The target, a carrier domain-containing protein from Paenibacillaceae: MTEIRKQIGSILSEVLNTPIPPHGNPKREELPNWDSLKHMELILRLEEQFDVRFSIREVAGIQSLDDIARIIEVKS

The starting design, a 77-residue minibinder: DDDEKDRKDDRKEKRKEWFKDVKNFLKRIERRSGKRDDRKVRRIEEFGSEILDEIMDSDRDGEDVIEFFKRVFADRA

Computed backbone of the complex, before any changes:
Amino acid sequence: MTEIRKQIGSILSEVLNTPIPPHGNPKREELPNWDSLKHMELILRLEEQFDVRFSIREVAGIQSLDDIARIIEVKS
Amino acid sequence: DDDEKDRKDDRKEKRKEWFKDVKNFLKRIERRSGKRDDRKVRRIEEFGSEILDEIMDSDRDGEDVIEFFKRVFADRA
């Protein structure tokens, strides 16, 4: 649980080149630098890190760190 | 059969346009990453194909997915 969120936060921080609070739930609407290109880079890194595949509906539905964690927990 | 042929023709034309947009998007990602990655290229092409399928299957609550990928391809002004 906590390890997965920690890994997601680390990946998100690298993709955005922005520190991510370790206890927060960063949301796309709060982070203007989280644009569409960054979103797709994030998805590709998450697929590699967690050995999962996101559907296009899941990709479009991810708007926060919580959304990512929820989907990865179901797939793992 | 005429209805099925019309669907194939429309899907083929939309596929050409989306494939062109996908290629442009892939070039942007390669420049940002600074590193070529064949897995990323294939994965983005798969996403493009899935988008085309969702567009042709319009009744599947796909509007958010279509809006998302429209933003991905038109995000830069």

The site was a largely helical face of the target. Its nonpolar side chains included Leu37, Met40, Ile43, Leu44, Ile56 and Val59, with the charged Asp35, Glu47, Arg53 and Arg57 around them. All three binder helices contributed to the starting interface. The structures and binding effects described here were computed, and however plausible, they remain predictions. Each mutant was built on the baseline, the best design up to that point, and substitutions always refer to the binder.

The first mutant was Ile51→Lys + Glu54→Gln. Both original residues, on helix 2, lay against the target's Ile56, and Glu54 also formed a salt bridge with its Arg57. The prediction was a regression from the baseline, with no reliable pose. Placing a charge beside a nonpolar side chain while removing an ion pair could have been costly on both counts.

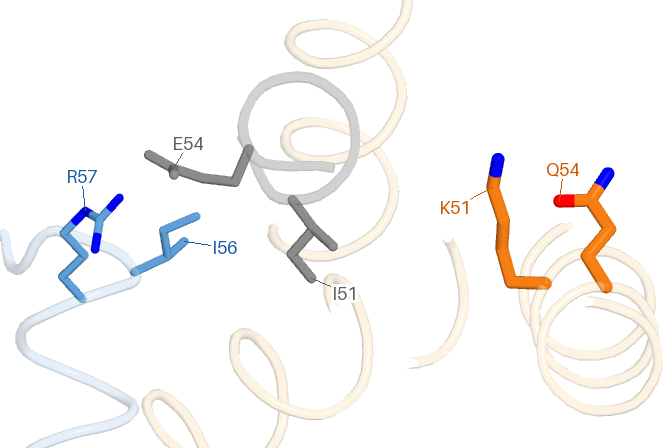
Ile51→Lys and Glu54→Gln overlaid on the baseline pose near target Ile56 and Arg57, with old side chains gray, new ones orange and target residues blue. These views use one predicted model apiece and draw its polar contacts as dashes; a bond that most other predictions lack is treated as absent in the text.

In Arg43→Asp + Glu54→Leu + Asp61→Asn, the arginine had touched the target's Leu44, paired with its Glu47 and hydrogen-bonded to its Phe54 backbone. Glu54 and the backbone of Asp61 had both engaged target Arg57. This mutant was predicted to bind less strongly than the baseline. Its placement was uncertain, but it gave up the charges behind both salt bridges, and Asp43 would probably have repelled target Glu47.

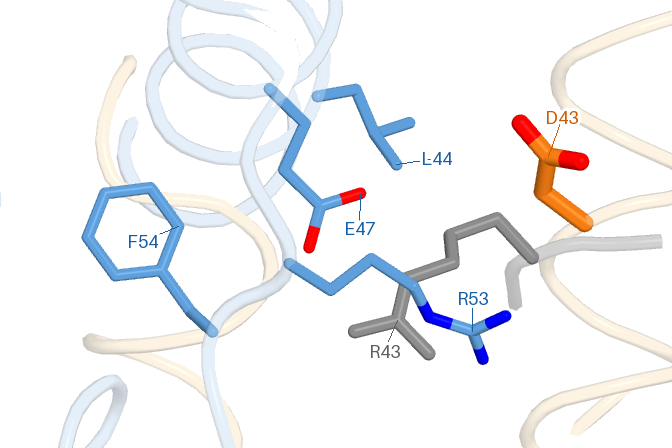
Arg43→Asp overlaid on the baseline pose, with target Leu44, Glu47, Arg53 and Phe54.

Lys40→Arg + Phe47→Leu + Phe68→Leu altered a lysine resting on the target's Leu44 and two rings. Phe47 had contacted target Met40, Ile43, Ile56 and Val59, and Phe68 target His39, Val59 and Ala60. The modelled interface was about as stable as before, and the baseline stayed. Leu47 kept only target Ile56, and Leu68 only Ala60. Arg40 gained a salt bridge to target Glu48, though close to Arg45, and new hydrogen bonds reached target Arg28 and Ser36. These polar gains may have offset the lost packing.

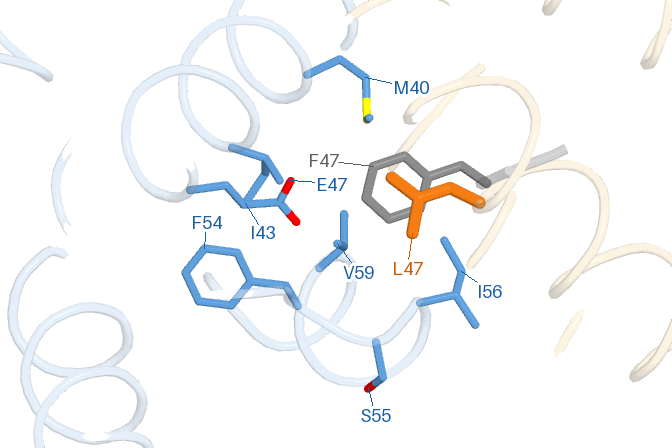
Phe47→Leu among target Met40, Ile43, Ile56 and Val59.

Arg32→Trp + Glu54→Phe + Val72→His replaced an arginine that bridged to the target's Asp35 and leaned on its Leu37, the glutamate paired with its Arg57, and a valine touching its Ser36. In predicted binding, the mutant underperformed the baseline. No convincing complex emerged, perhaps because aromatic bulk could not make up for the lost ion pairs.

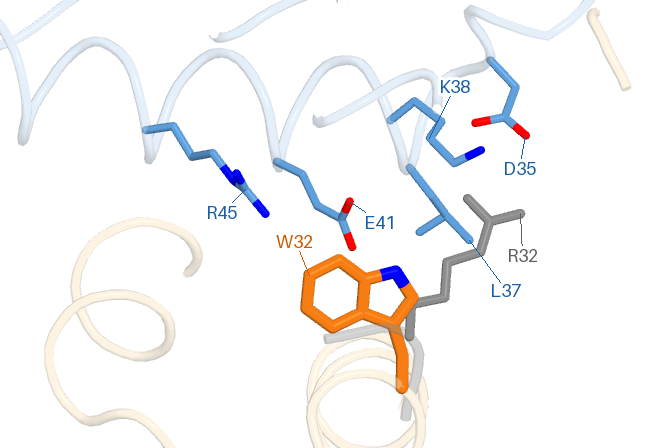
Arg32→Trp overlaid on the baseline pose, near target Asp35, Leu37 and Lys38.

Next came Phe47→Met + Glu50→Phe, changing the ring in the target's nonpolar patch and a glutamate lying against its Ile56. The pair was predicted to weaken binding and left the pose unresolved. Both new side chains were nonpolar, and the contacts did not explain the loss.

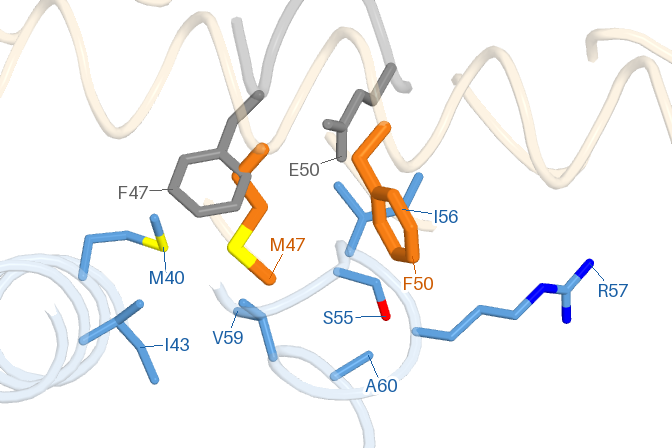
Phe47→Met and Glu50→Phe overlaid on the baseline pose, with target Met40, Ile43, Ile56 and Val59.

Phe47→Tyr + Asp61→Ile added a hydroxyl to that ring and changed the loop residue whose backbone bonded to the target's Arg57. The computed result was a step down from the baseline, without a dependable pose. The hydroxyl may have lacked a partner in its nonpolar surroundings, or isoleucine may have disturbed the loop.

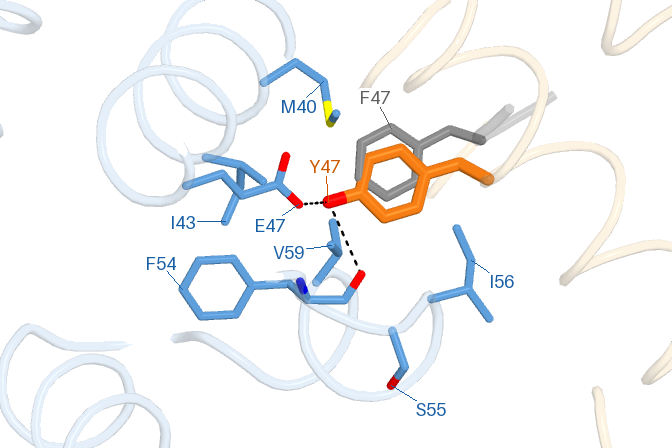
Phe47→Tyr beside target Met40, Ile43, Ile56 and Val59.

In Glu50→Ser + Arg60→Tyr, the glutamate had touched the target's Ile56, while the arginine, in a loop, had made no lasting contact. Binding was expected to be weaker than the baseline's, and the mutant could not be placed with confidence. Serine offers less packing surface and is a poorer helix former, though the loop substitution may also have mattered.

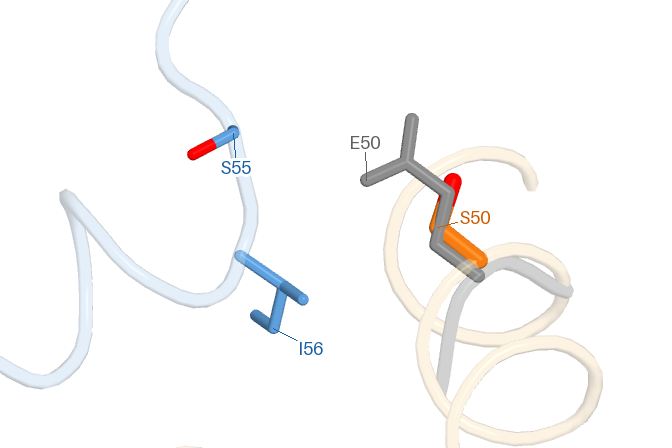
Glu50→Ser next to target Ser55 and Ile56.

Ile51→Phe + Leu52→Val changed an isoleucine against the target's Ile56 and a neighbor with no steady contact. The interface was predicted to be more stable, and this mutant became the baseline. Phe51 only grazed target Ile56 and Val52 stayed clear, but on helix 3, Phe68 now reached target Arg28 and Phe69 target Val59. The benefit was probably indirect, through repacking of the binder's helices.

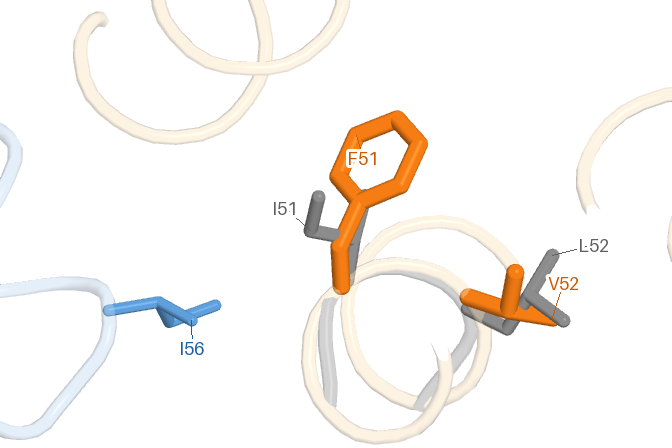
Ile51→Phe and Leu52→Val, with target Ile56.

Ile29→Phe + Asp75→Asn + Ala77→Gln combined a helix 1 residue touching the target's Leu37 with two tail residues that had no regular partner. The mutant's modelled binding outperformed the baseline, and all three substitutions were carried forward. Phe29 spread across target Leu37, Met40, Glu41 and Leu44, and the binder's Arg28 joined it on Leu37. Asn75 stayed free and Gln77 merely brushed target Ser36. The ring's wider coverage seemed the likeliest cause, although it was never tested alone.

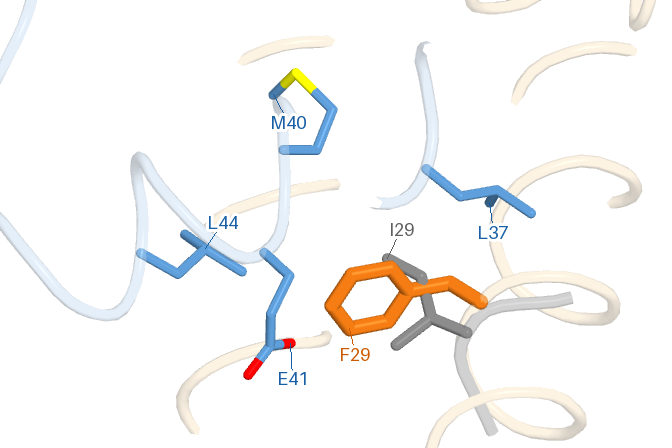
Ile29→Phe with target Leu37, Met40, Glu41 and Leu44.

Phe47→Arg + Phe68→Asp + Val72→Leu replaced the ring over the target's Met40, Ile43, Ile56 and Val59, the ring along its Arg28, His39, Val59 and Ala60, and the valine by its Ser36. This was predicted to weaken binding greatly, and no credible pose remained. Burying charges against mostly nonpolar surface would likely have carried a heavy desolvation cost.

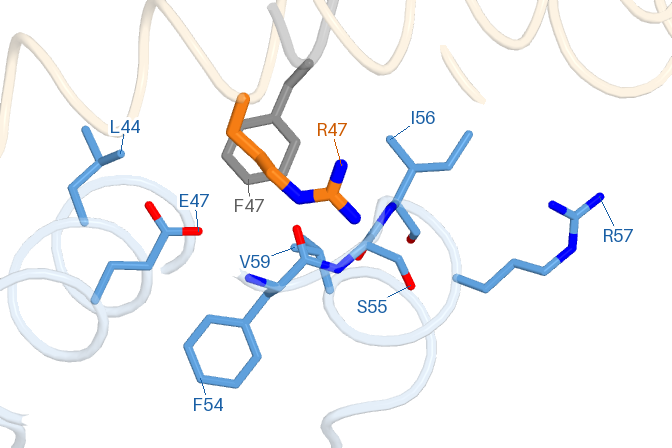
Phe47→Arg overlaid on the baseline pose, near target Leu44, Glu47, Ile56 and Val59.

In Phe25→Leu + Arg32→Glu + Phe51→Leu, Phe25 had covered the target's Leu37 and Met40, Arg32 had paired with its Asp35 close to Lys38, and Phe51 had skimmed its Ile56. The prediction was a large regression, with no settled pose. Glu32 might have suited target Lys38 but would have faced Asp35, and both leucines offered less surface than the rings they replaced.

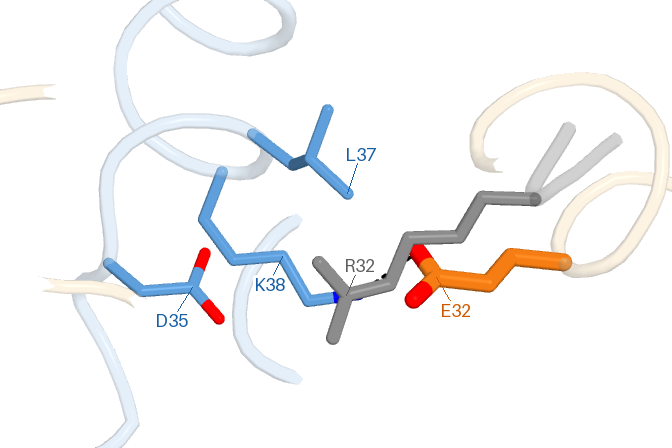
Arg32→Glu with target Asp35, Leu37 and Lys38.

Arg43→Asn + Phe47→Tyr changed the arginine tied to the target's Glu47 and Phe54 backbone, along with the ring contacting its Met40 and Val59. The mutant was expected to bind far less strongly than the baseline, and its pose was unreliable. Short, neutral asparagine could not have kept the salt bridge, and the tyrosine hydroxyl may have added to the cost.

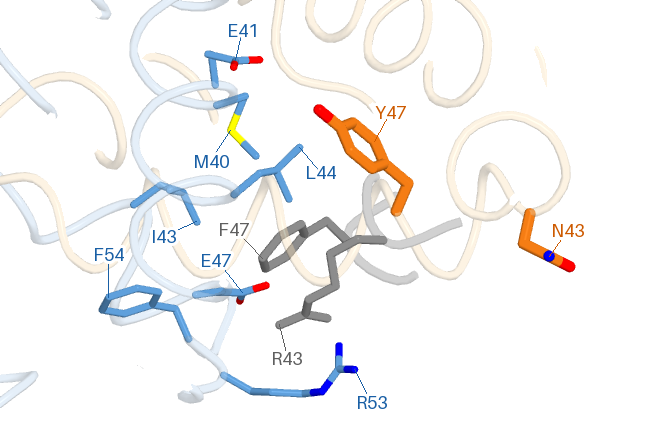
Arg43→Asn and Phe47→Tyr overlaid on the baseline pose, with target Met40, Leu44, Glu47 and Phe54.

Phe25→Ile + Phe47→Tyr + Phe69→Tyr altered three rings that all touched the target's Met40, with Phe69 also meeting its Ile56 and Val59. The computed interface was much less stable and had no well-defined geometry. Added hydroxyls and a smaller, branched residue at 25 plausibly spoiled the nonpolar packing around that methionine.

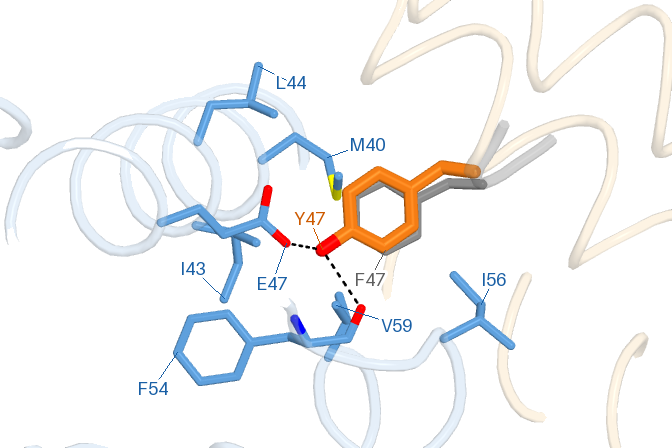
Phe47→Tyr among target Met40, Ile43, Leu44 and Val59.

Phe29→His + Phe47→Trp exchanged the ring spanning the target's Leu37 to Leu44 and the ring between its Met40 and Ile56. Predicted binding fell far short of the baseline, and the binder found no clear placement. Histidine may have been too polar for its site, tryptophan too large, or both.

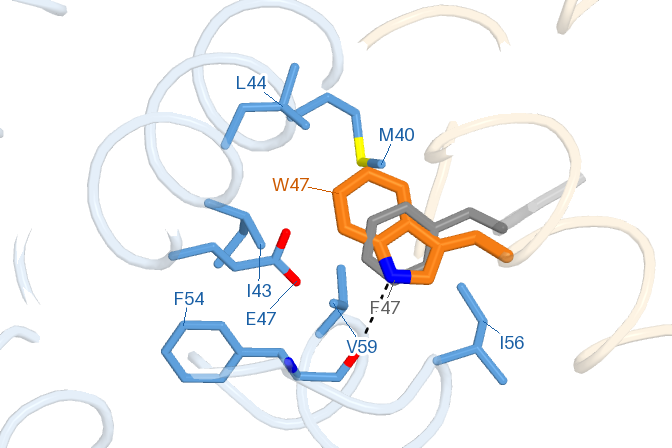
Phe47→Trp with target Met40, Ile43, Ile56 and Val59.

In Phe25→Met + Ile44→Trp, the original residues had rested on the target's Leu37 and Met40 and on its Leu44, respectively. The pair was predicted to weaken binding sharply, leaving no trustworthy pose. Methionine lacked the flat face of the ring, and tryptophan may have crowded target Leu44.

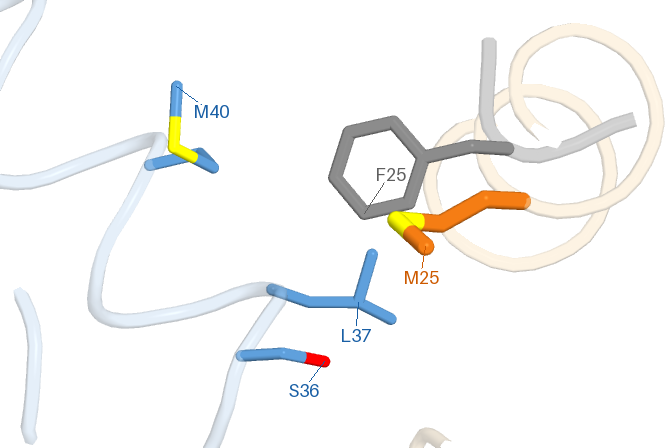
Phe25→Met beside target Ser36, Leu37 and Met40.

Phe47→Leu + Phe68→Met made two rings aliphatic, the first from the target's Met40, Ile43, Ile56 and Val59 patch and the second from beside its Arg28, His39, Val59 and Ala60. The prediction was an improvement, and this became the baseline. The pose shifted, with Leu47 on target Met40 and Val59, and Met68 on target Arg57 and Ala60. Phe25 gained target Ser36, Ile44 gained Met40 and Phe51 settled onto Ile56, although Phe29 lost Leu44. Slimmer side chains may have let the helices seat better. Leu47 had earlier appeared in a mutant that made no predicted headway, so any benefit probably depended on Met68 or the intervening substitutions.

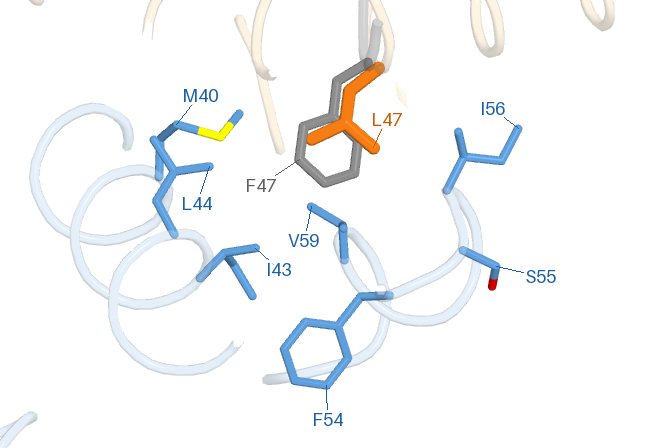
Phe47→Leu among target Met40, Ile43, Ile56 and Val59.

Ser33→Val + Arg71→Ala changed a serine with no steady contact and an arginine that lightly touched the target's Arg28, Ala60 and Gln63. The mutant was predicted to bind less strongly than the baseline. Val33 made no lasting contact, while Ala71 met target Ala60 and bonded through its backbone to target Arg28. Despite other gains at target Leu44 and Ile56, Arg32 lost its salt bridge to target Asp35, Met68 left Arg57 and Phe73 left Met40. Those losses presumably outweighed the gains.

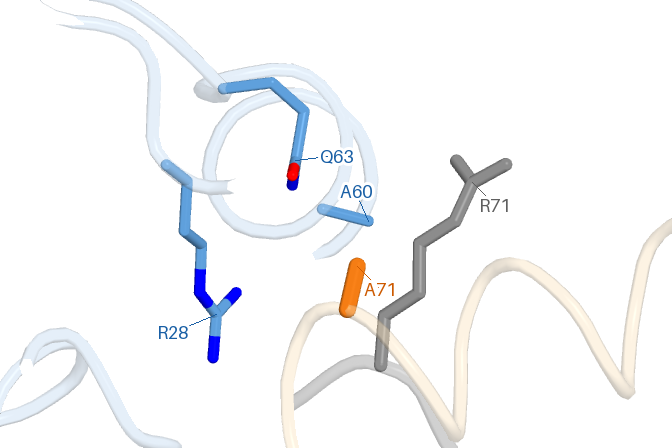
Arg71→Ala with target Arg28, Ala60 and Gln63.

Phe25→Met + Leu47→Phe + Phe51→Tyr altered the residues on the target's Ser36, Leu37 and Met40, on its Met40 and Val59, and on its Ile56, respectively. The modelled interface was far less stable, with no convincing pose. Phe47 had been accommodated in earlier baselines, so suspicion fell on Met25, the new hydroxyl, or a poor fit of the restored ring in the shifted interface.

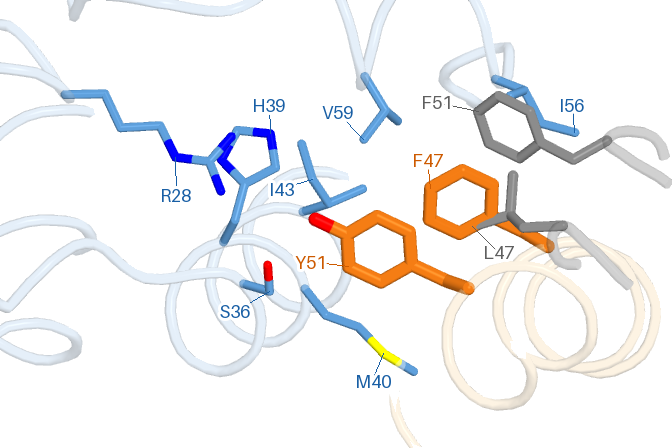
Leu47→Phe and Phe51→Tyr with target Met40, Ile43, Ile56 and Val59.

The best design overall carried Ile29→Phe + Phe47→Leu + Ile51→Phe + Leu52→Val + Phe68→Met + Asp75→Asn + Ala77→Gln. It was predicted to bind far better than the starting design, with a confidently modelled interface.

Its sequence: DDDEKDRKDDRKEKRKEWFKDVKNFLKRFERRSGKRDDRKVRRIEELGSEFVDEIMDSDRDGEDVIEMFKRVFANRQ

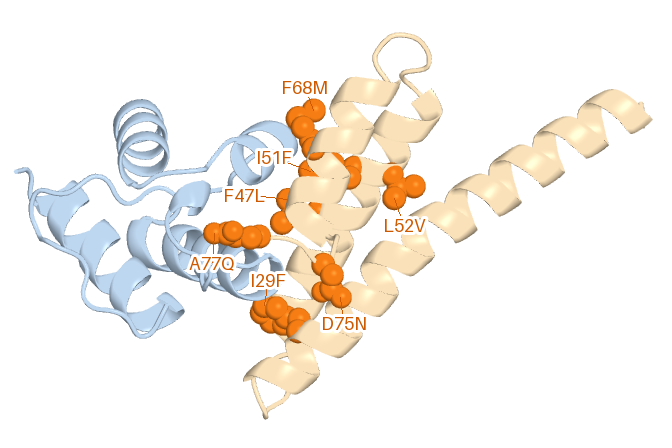
The final complex, with the target pale blue, the binder pale orange and side chains that differ from the start as orange spheres.

The predictions favored a nonpolar center built around the target's Met40, with the caveat that no substitution was tested alone. On the binder, that meant phenylalanines at 25 and 29 over target Leu37 and Met40, supported by Ile44 and Phe73. It also meant leucine at 47 together with methionine at 68, covering target Val59 and Ala60 between them, and phenylalanine at 51 against target Ile56. Around the rim they favored complementary charges, with binder Arg32, Lys40 and Arg43 facing target Asp35, Glu41 and Glu47, and binder Glu46 and Glu54 facing target Arg53 and Arg57. The combinations they disfavored included those that removed the charge at 32, 43 or 54, replaced Phe25, put charges or hydroxyls into the nonpolar center, or placed tryptophan at 44 or 47.